# Fitting a minibinder to the helices of prefoldin subunit 1

The surface this minibinder covers is made of two helical stretches, far apart in sequence, that present a strip of largely hydrophobic side chains bordered by charges. It belongs to prefoldin subunit 1 from Neoptera.

Target sequence: MAKPVDLELKKAFVELHQKMLETSEKIQIIDSQIDVLKRVMQHVDITQREISTFPPATKTYESVGRMFLLTNLSEVKNNLKIRESMLNTRTSELEKSKQHLEKNLKESEDNIREMVKQKKEQKAD

Starting binder, 93 residues: MSRRARRAFAAAARALARGGGSEDSEEAIVEAFLAYFKEIFSGGPPTKDERRRTQELVELFLDVEDEDEFIEAEEEAMELLEEVRRRARRERR

Predicted structure:
């Protein structure tokens, strides 16, 4: 009795399995990076809310490496806003990369389905 | 989730029982594998041991010739899926 799955399709499945392994590993790294960025975003958000209640002339210290430098409140607020924008942009880039990987994997699945469909149509002729 | 894979495997087993080697059997086996792969990787990348066992299962399923061989392979595949799901639940805690 002939095997239901031929050699061409078997090769495609082996390749798909390998691609799923690689994609899963890449997505795990991306998810880990996104988690880190989201935690940093929470700290930025908390800091922004706290300093919004300070009087305008309040003297603040900013950590620069291993030092604390006195900076004016306006510069601190502006730096936090810039940091928030950069974090959002990086997170969005990572989410888009993840979506691209998922789409690429879906296309590989669809290619296998198309292989089966074409074989079925050829035999029906 | 596991219910979808079980349905797909059941469909493949029925197709094989009808004669095996038909386009209907091939199509059913393909859909069972696609559903299984989606479930086995849904919790993240497999461990090294799970990766080896999944590769062995792929070869086993692609070489089945009848319903009995398919059902034996299915039982092993579902056992591995349950092991992967138990590990993933532990790691999320």
């Amino acid at each position: 009795m002939a095997k239901p799955v031929d050699l061409e399709l078997k090769k495609a499945f082996v390749e798909l399995h390998q691609k799923m392994l690689e994609t899963s590993e890449k997505i795990q790294i991306i998810d880990s990076q996104i988690d880190v960025l989201k935690r940093v975003m929470q700290h930025v958000d908390i800091t922004q809310r706290e300093i919004s209640t300070f009087p305008p002339a309040t003297k603040t210290y900013e950590s620069v490496g291993r030092m604390f430098l006195l900076t004016n409140l306006s510069e601190v607020k502006n730096n936090l806003k810039i940091r928030e924008s950069m974090l959002n942009t990086r997170t969005s880039e990572l989410e888009k990369s993840k979506q691209h990987l998922e789409k690429n994997l879906k296309e590989s699945e669809d290619n296998i389905r198309e292989m089966v469909k074409q074989k079925k149509e050829q035999k029906a002729d | 989730m596991s219910r979808r894979a079980r349905r797909a495997f059941a469909a493949a087993a029925r197709a094989l029982a009808r004669g095996g080697g038909s386009e209907d059997s091939e199509e059913a086996i393909v859909e069972a594998f696609l559903a299984y792969f989606k479930e086995i990787f849904s919790g993240g990348p497999p461990t090294k041991d799970e990766r080896r066992r999944t590769q062995e299962l792929v070869e086993l399923f692609l070489d089945v010739e009848d319903e009995d061989e398919f059902i034996e392979a299915e039982e092993e595949a579902m056992e591995l899926l349950e092991e992967v799901r138990r590990r993933a639940r532990r790691e999320r805690r």

The strip runs through the target's Leu9, Phe13, Leu16, His17, Met20 and Leu21, with its Arg113, Lys119 and Lys120 forming a basic flank. The binder meets this surface mainly with helices 2 and 3 and the loop between them. Nothing here is measured in a lab: the structures are predictions, and each effect is judged from the computed interface.

Each candidate makes one or more swaps in the working design, the best binder up to that point.

## The basic flank and the surface around target Phe13

The first candidate is E27L. In binder helix 2, Glu27 lies against target Val116 and forms a salt bridge with target Lys120. Predicted affinity is lower, so the swap is dropped. Leucine keeps the Val116 contact but cannot pair with the lysine. That may contribute, though binder Ile29 and Val30 also lose hydrophobic contacts.

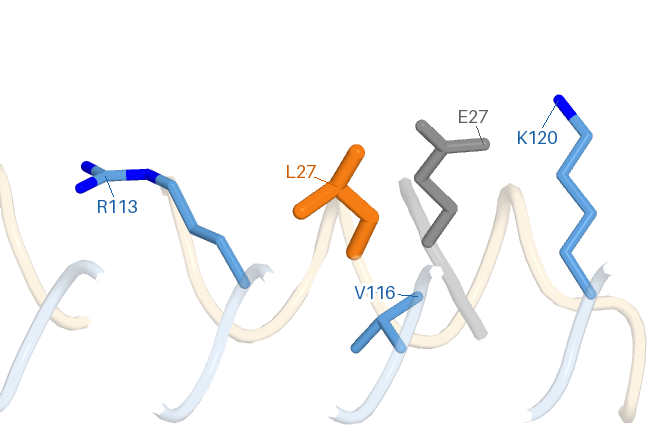
E27L beside target Arg113, Val116 and Lys120, with the old side chain gray, the new one orange and target residues blue. Throughout, dashed lines are the polar contacts of just the one model drawn; the text goes by what most predictions agree on, which may be fewer bonds.

L62F changes a helix 3 leucine that touches target Val5, Lys10 and Phe13. The swap is predicted to boost binding and joins the working design. The new ring meets target Leu9, Lys10 and Phe13, and several contacts shift elsewhere. A larger, aromatic side chain probably fills this end of the strip better.

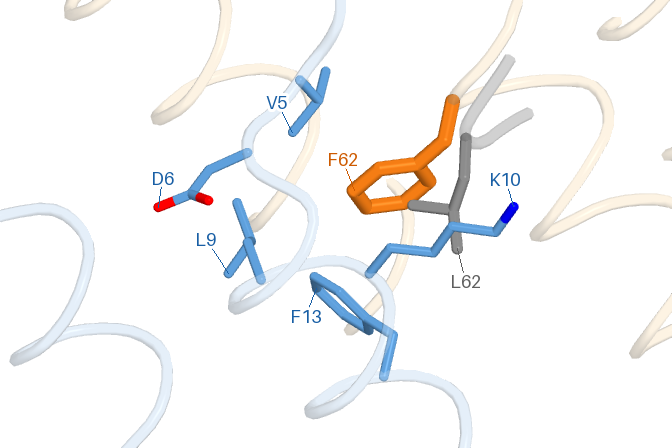
L62F among target Val5, Leu9, Lys10 and Phe13.

Next comes F33L + D49E + R51M + E59H. In helix 2, Phe33 touches target Phe13. In helix 3, Asp49 has no lasting partner, Arg51 meets target Leu21 and pairs with target Glu25, and Glu59 rests against target Lys10. Predicted affinity is higher, and all four swaps are carried forward.

Leu33 keeps its partner, Glu49 stays free, and His59 only grazes target Lys10 and Val14. Met51 gives up the salt bridge and lies across target His17 and Leu21. A flexible nonpolar chain plausibly suits that patch, but no single swap can take the credit.

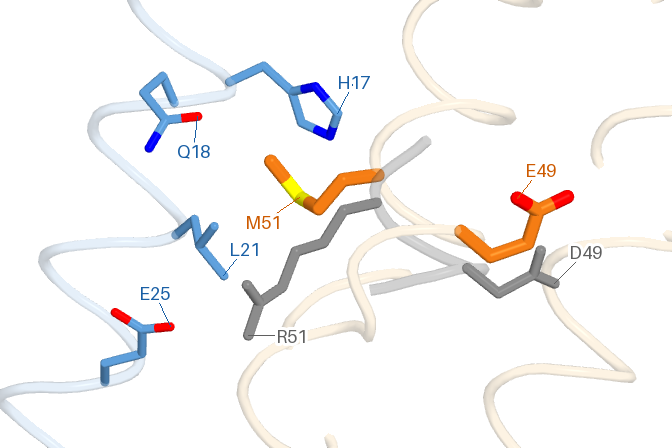
R51M and D49E, with target His17, Gln18, Leu21 and Glu25.

S25V replaces a helix 2 serine that makes no consistent contact with the target. It is predicted to be tolerated, without a gain, and is not kept. Valine finds no partner either, which probably explains the indifference.

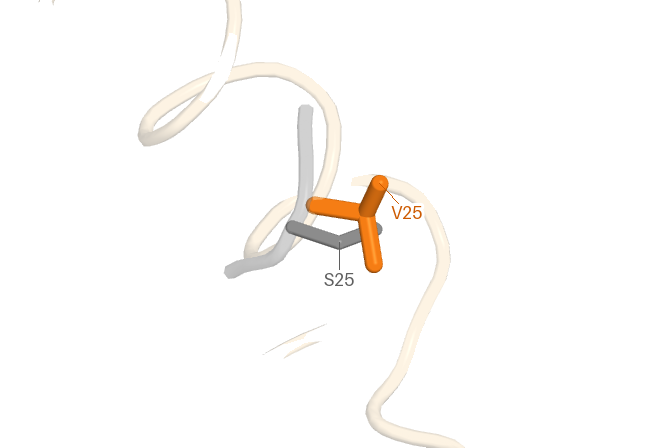
S25V, with no target residue near enough to draw.

In helix 3, V58I enlarges a valine that just brushes target Phe13. Predicted affinity is about the same, so valine stays. Isoleucine reaches target Phe13, Val14 and His17, a reminder that extra contacts need not improve a design.

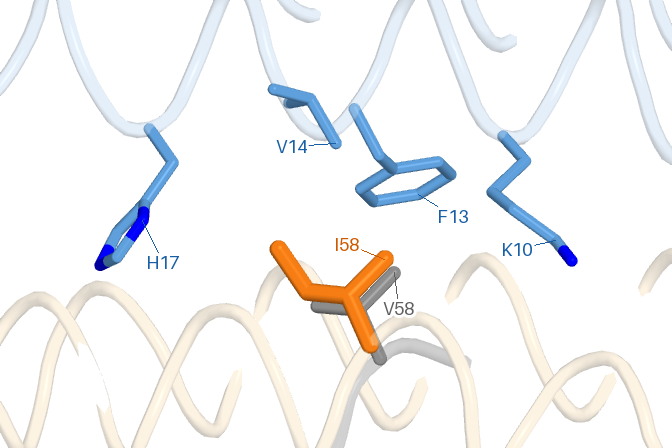
V58I facing target Phe13, Val14 and His17.

## From the rim to the middle of the strip

E27H + E31D + L33V + P45I alters the two helix 2 glutamates paired with target Lys120 and Arg113, the leucine on target Phe13, and a loop proline against target Ser24, Glu25 and Gln28. The set is predicted to be neutral, and the working design stands.

Asp31 keeps its salt bridge, and Val33 and Ile45 keep their partners. His27 still touches target Val116 but loses the Lys120 pairing, so that bridge appears dispensable, at least in this combination.

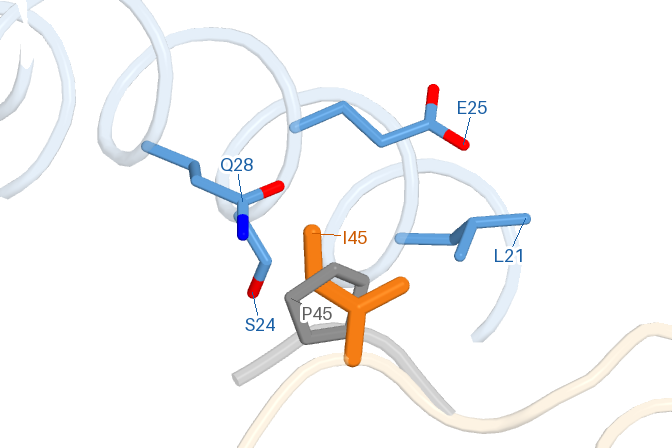
P45I next to target Ser24, Glu25 and Gln28.

L16I concerns the binder's own Leu16, in helix 1, which has no stable target contact in the working design. Expected binding is essentially unchanged, and leucine is retained. Isoleucine also stays off the target, so its different branching probably matters little.

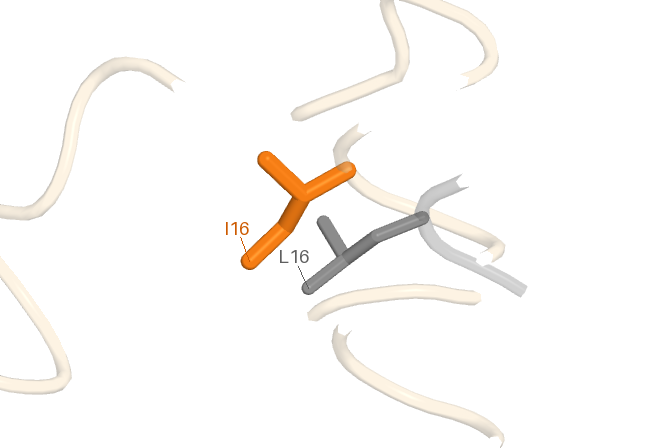
L16I on the binder, with no target residue in drawing range.

F37Y adds a hydroxyl to a helix 2 ring nestled among target Phe13, Leu16, His17 and Met20. This candidate is expected to be a weaker binder and is set aside. Tyrosine hydrogen-bonds to target His17 but loses target Leu16, while binder Phe41 and Thr54 both lose touch with that histidine. Accommodating the polar group seems to cost more in packing than the bond returns.

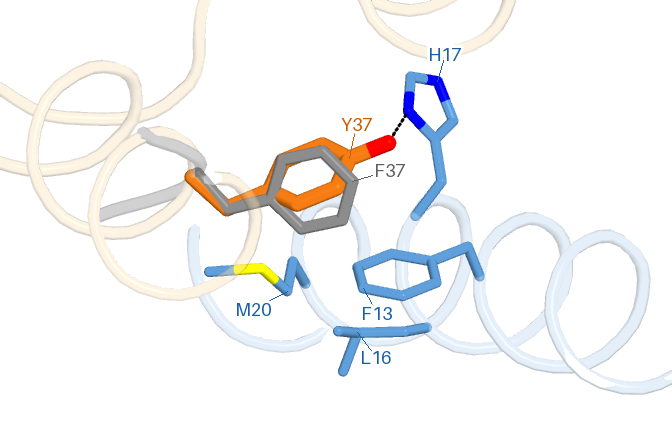
F37Y among target Phe13, Leu16, His17 and Met20.

E31D + L33V + M51H + F62D spans both interface helices. Glu31 pairs with target Arg113, Leu33 touches target Phe13, Met51 covers target His17 and Leu21, and Phe62 meets target Leu9, Lys10 and Phe13. Predicted affinity is far lower, and the set is discarded.

The binder cannot be placed reliably, so its new contacts are unknown. Because the first two swaps appeared in a tolerated set, suspicion falls on the others, especially a charged aspartate replacing a hydrophobic ring.

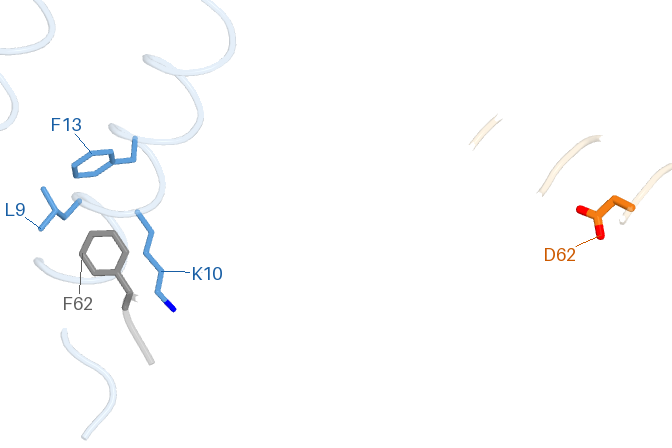
F62D laid onto the earlier design's pose, with target Leu9, Lys10 and Phe13.

## The loop and the face of helix 2

P46W puts tryptophan in place of a loop proline that lightly contacts target Leu21. It is predicted to be severely damaging, and proline stays. Trp46 touches target Ser24, while binder Phe41 loses that serine and binder Phe37 loses target Leu16. Binder Thr54 and Gln55 gain hydrogen bonds to target His17. The added bulk, or the loss of proline's rigid backbone, may disturb how the neighboring helices sit.

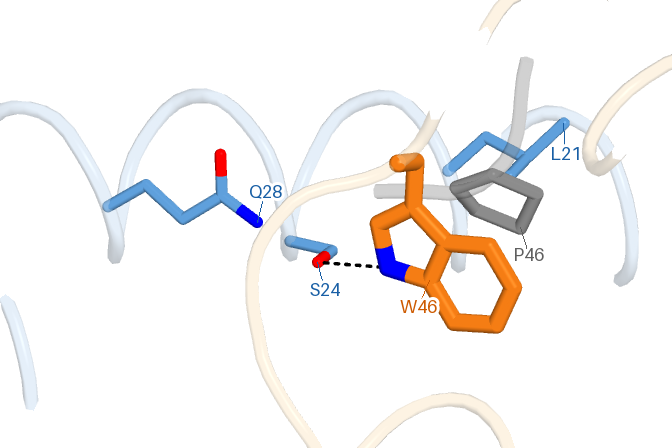
P46W near target Leu21, Ser24 and Gln28.

L34V shortens a helix 2 side chain that touches target Phe13, Glu109 and Arg113. Predicted affinity holds level, and the swap is not adopted. Valine retains the first two partners, suggesting that reaching the arginine from here is optional.

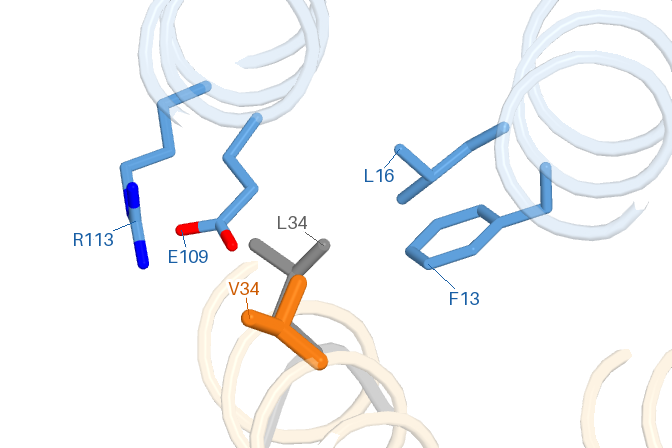
L34V with target Phe13, Glu109 and Arg113.

In E27K + V30R + F41Y + Q55D, binder Glu27 starts out touching target Val116 and Lys120, and Val30 sits on target Phe13 and Val116. Phe41 spans target His17, Met20, Leu21 and Ser24, while Gln55, in helix 3, meets target Val14 and His17. The combination is predicted to diminish binding sharply and is rejected.

No trustworthy arrangement of the complex emerges. Two new positive charges facing the basic flank could be repelled, but their effect cannot be separated from the other swaps.

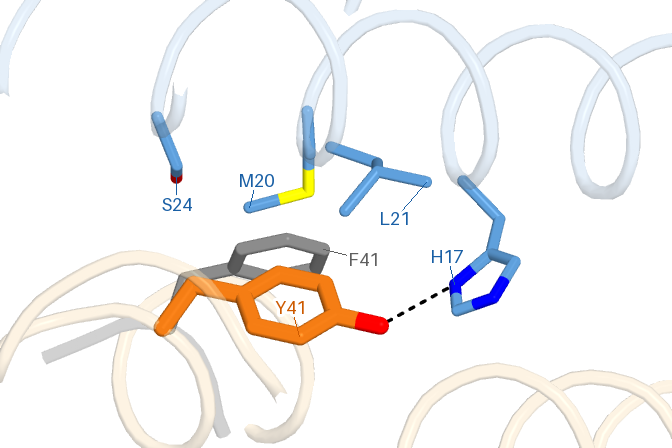
F41Y from this combination, with target His17, Met20, Leu21 and Ser24.

F41L changes only that helix 2 ring, with its reach from target His17 to Ser24. Predicted affinity is lower, so phenylalanine remains. Leucine holds on to target Met20 alone and probably lacks the breadth to cover the patch.

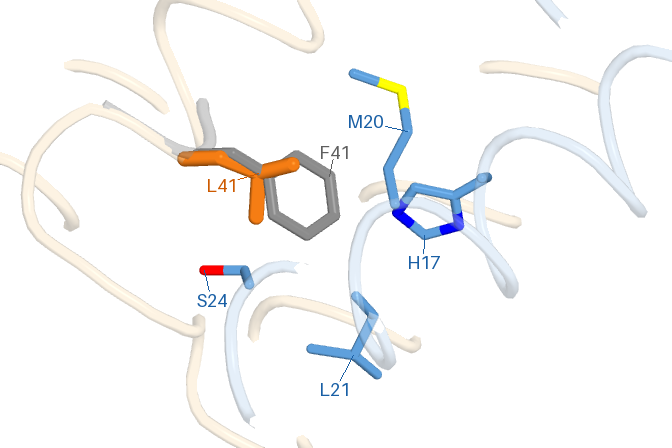
F41L opposite target His17, Met20, Leu21 and Ser24.

F41Y, now on its own, replaces the same ring on the same patch. The result is expected to be a much weaker binder and is not kept. Tyrosine touches target His17 and Met20 and hydrogen-bonds to the histidine, but loses target Leu21 and Ser24. As at binder position 37, a hydroxyl appears to disrupt the fit. This swap could also account for much of the loss in the earlier set containing it.

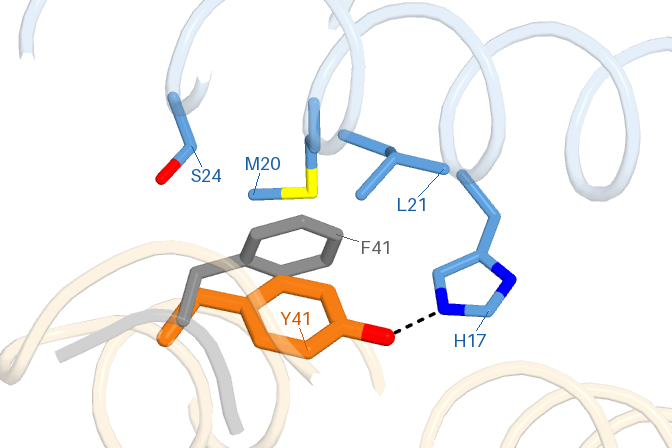
F41Y alone, beside target His17, Met20, Leu21 and Ser24.

## The charged edge and the length of the strip

E26Y replaces a helix 2 glutamate that touches target Leu9 and pairs with target Lys119, but sits near the like charge of target Asp6. The swap is predicted to be tolerated, with no advantage, and is left out. Tyrosine keeps the Leu9 contact and hydrogen-bonds to Asp6. Relief from repulsion may roughly offset the lost salt bridge.

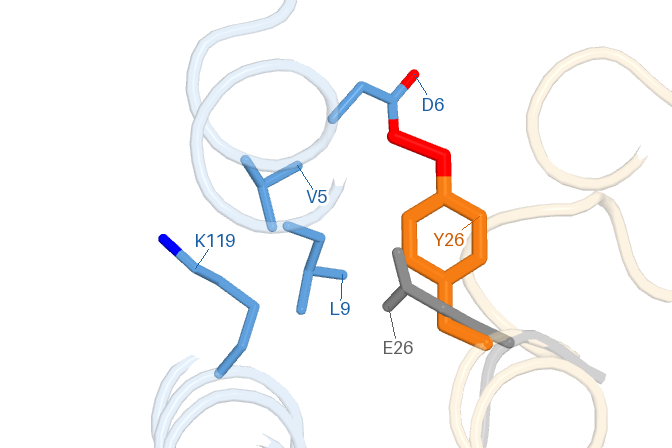
E26Y near target Asp6, Leu9 and Lys119.

L33I + L34R + F37R + F62L changes four binder residues that all touch target Phe13. Predicted affinity is much lower, and none is kept. The complex is too uncertain to read contacts from. Arginines on a hydrophobic strip, close to target Arg113, are a plausible cause, and the set also undoes the favorable L62F.

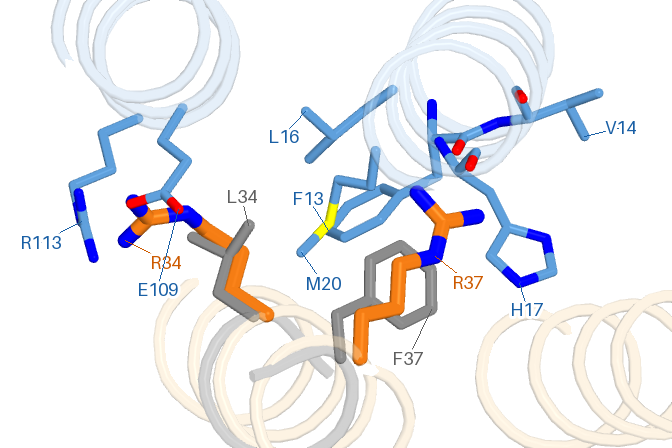
F37R and L34R laid onto the earlier design's pose, with target Phe13, His17, Met20, Glu109 and Arg113.

P45F + M51V + T54S + Q55L alters the loop proline on target Ser24, Glu25 and Gln28, plus three helix 3 residues that touch target His17. Together they are predicted to be highly damaging, so the working design is unchanged.

Phe45 loses target Ser24, Val51 keeps only target Leu21, and Ser54 trades packing for a hydrogen bond to target His17. Leu55 retains target Val14 and His17. Thinner packing around the histidine may be responsible, though no swap is isolated.

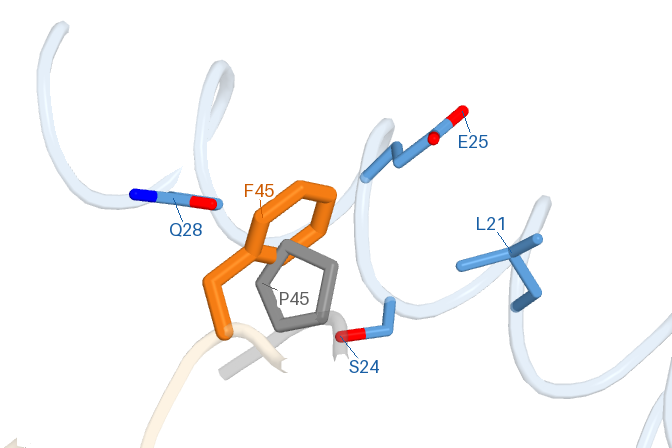
P45F beside target Ser24, Glu25 and Gln28.

## The whole interface

The best design overall carries F33L + D49E + R51M + E59H + L62F. Its predicted affinity is far higher than the starting binder's, and its interface is modelled with confidence.

Final sequence: MSRRARRAFAAAARALARGGGSEDSEEAIVEALLAYFKEIFSGGPPTKEEMRRTQELVHLFFDVEDEDEFIEAEEEAMELLEEVRRRARRERR

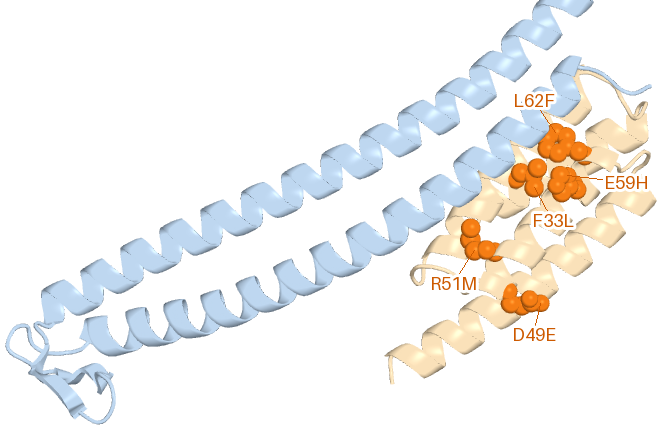
The final complex, with the target pale blue, the binder pale orange and side chains that differ from the start as orange spheres.

The predictions favor broad nonpolar coverage of the target's strip. Phenylalanines at binder positions 37 and 41 cover the region around target His17 and Met20, and another at 62 meets target Leu9 and Phe13. Aliphatic side chains serve at binder positions 33 and 34, with some latitude in size. Binder Met51 lies across target His17 and Leu21, though its support comes only from combined swaps. In the loop, Pro46 is best retained.

Along the basic flank, the favored design keeps acidic side chains, including binder Glu27 and Glu31, although individual salt bridges can be traded. The predictions argue against tyrosine at binder positions 37 and 41, leucine at 27 or 41, tryptophan at 46 and, less certainly, new charges on the strip. Every candidate that gains a hydrogen bond to target His17 has lower predicted affinity, which suggests covering that residue with close, largely nonpolar packing.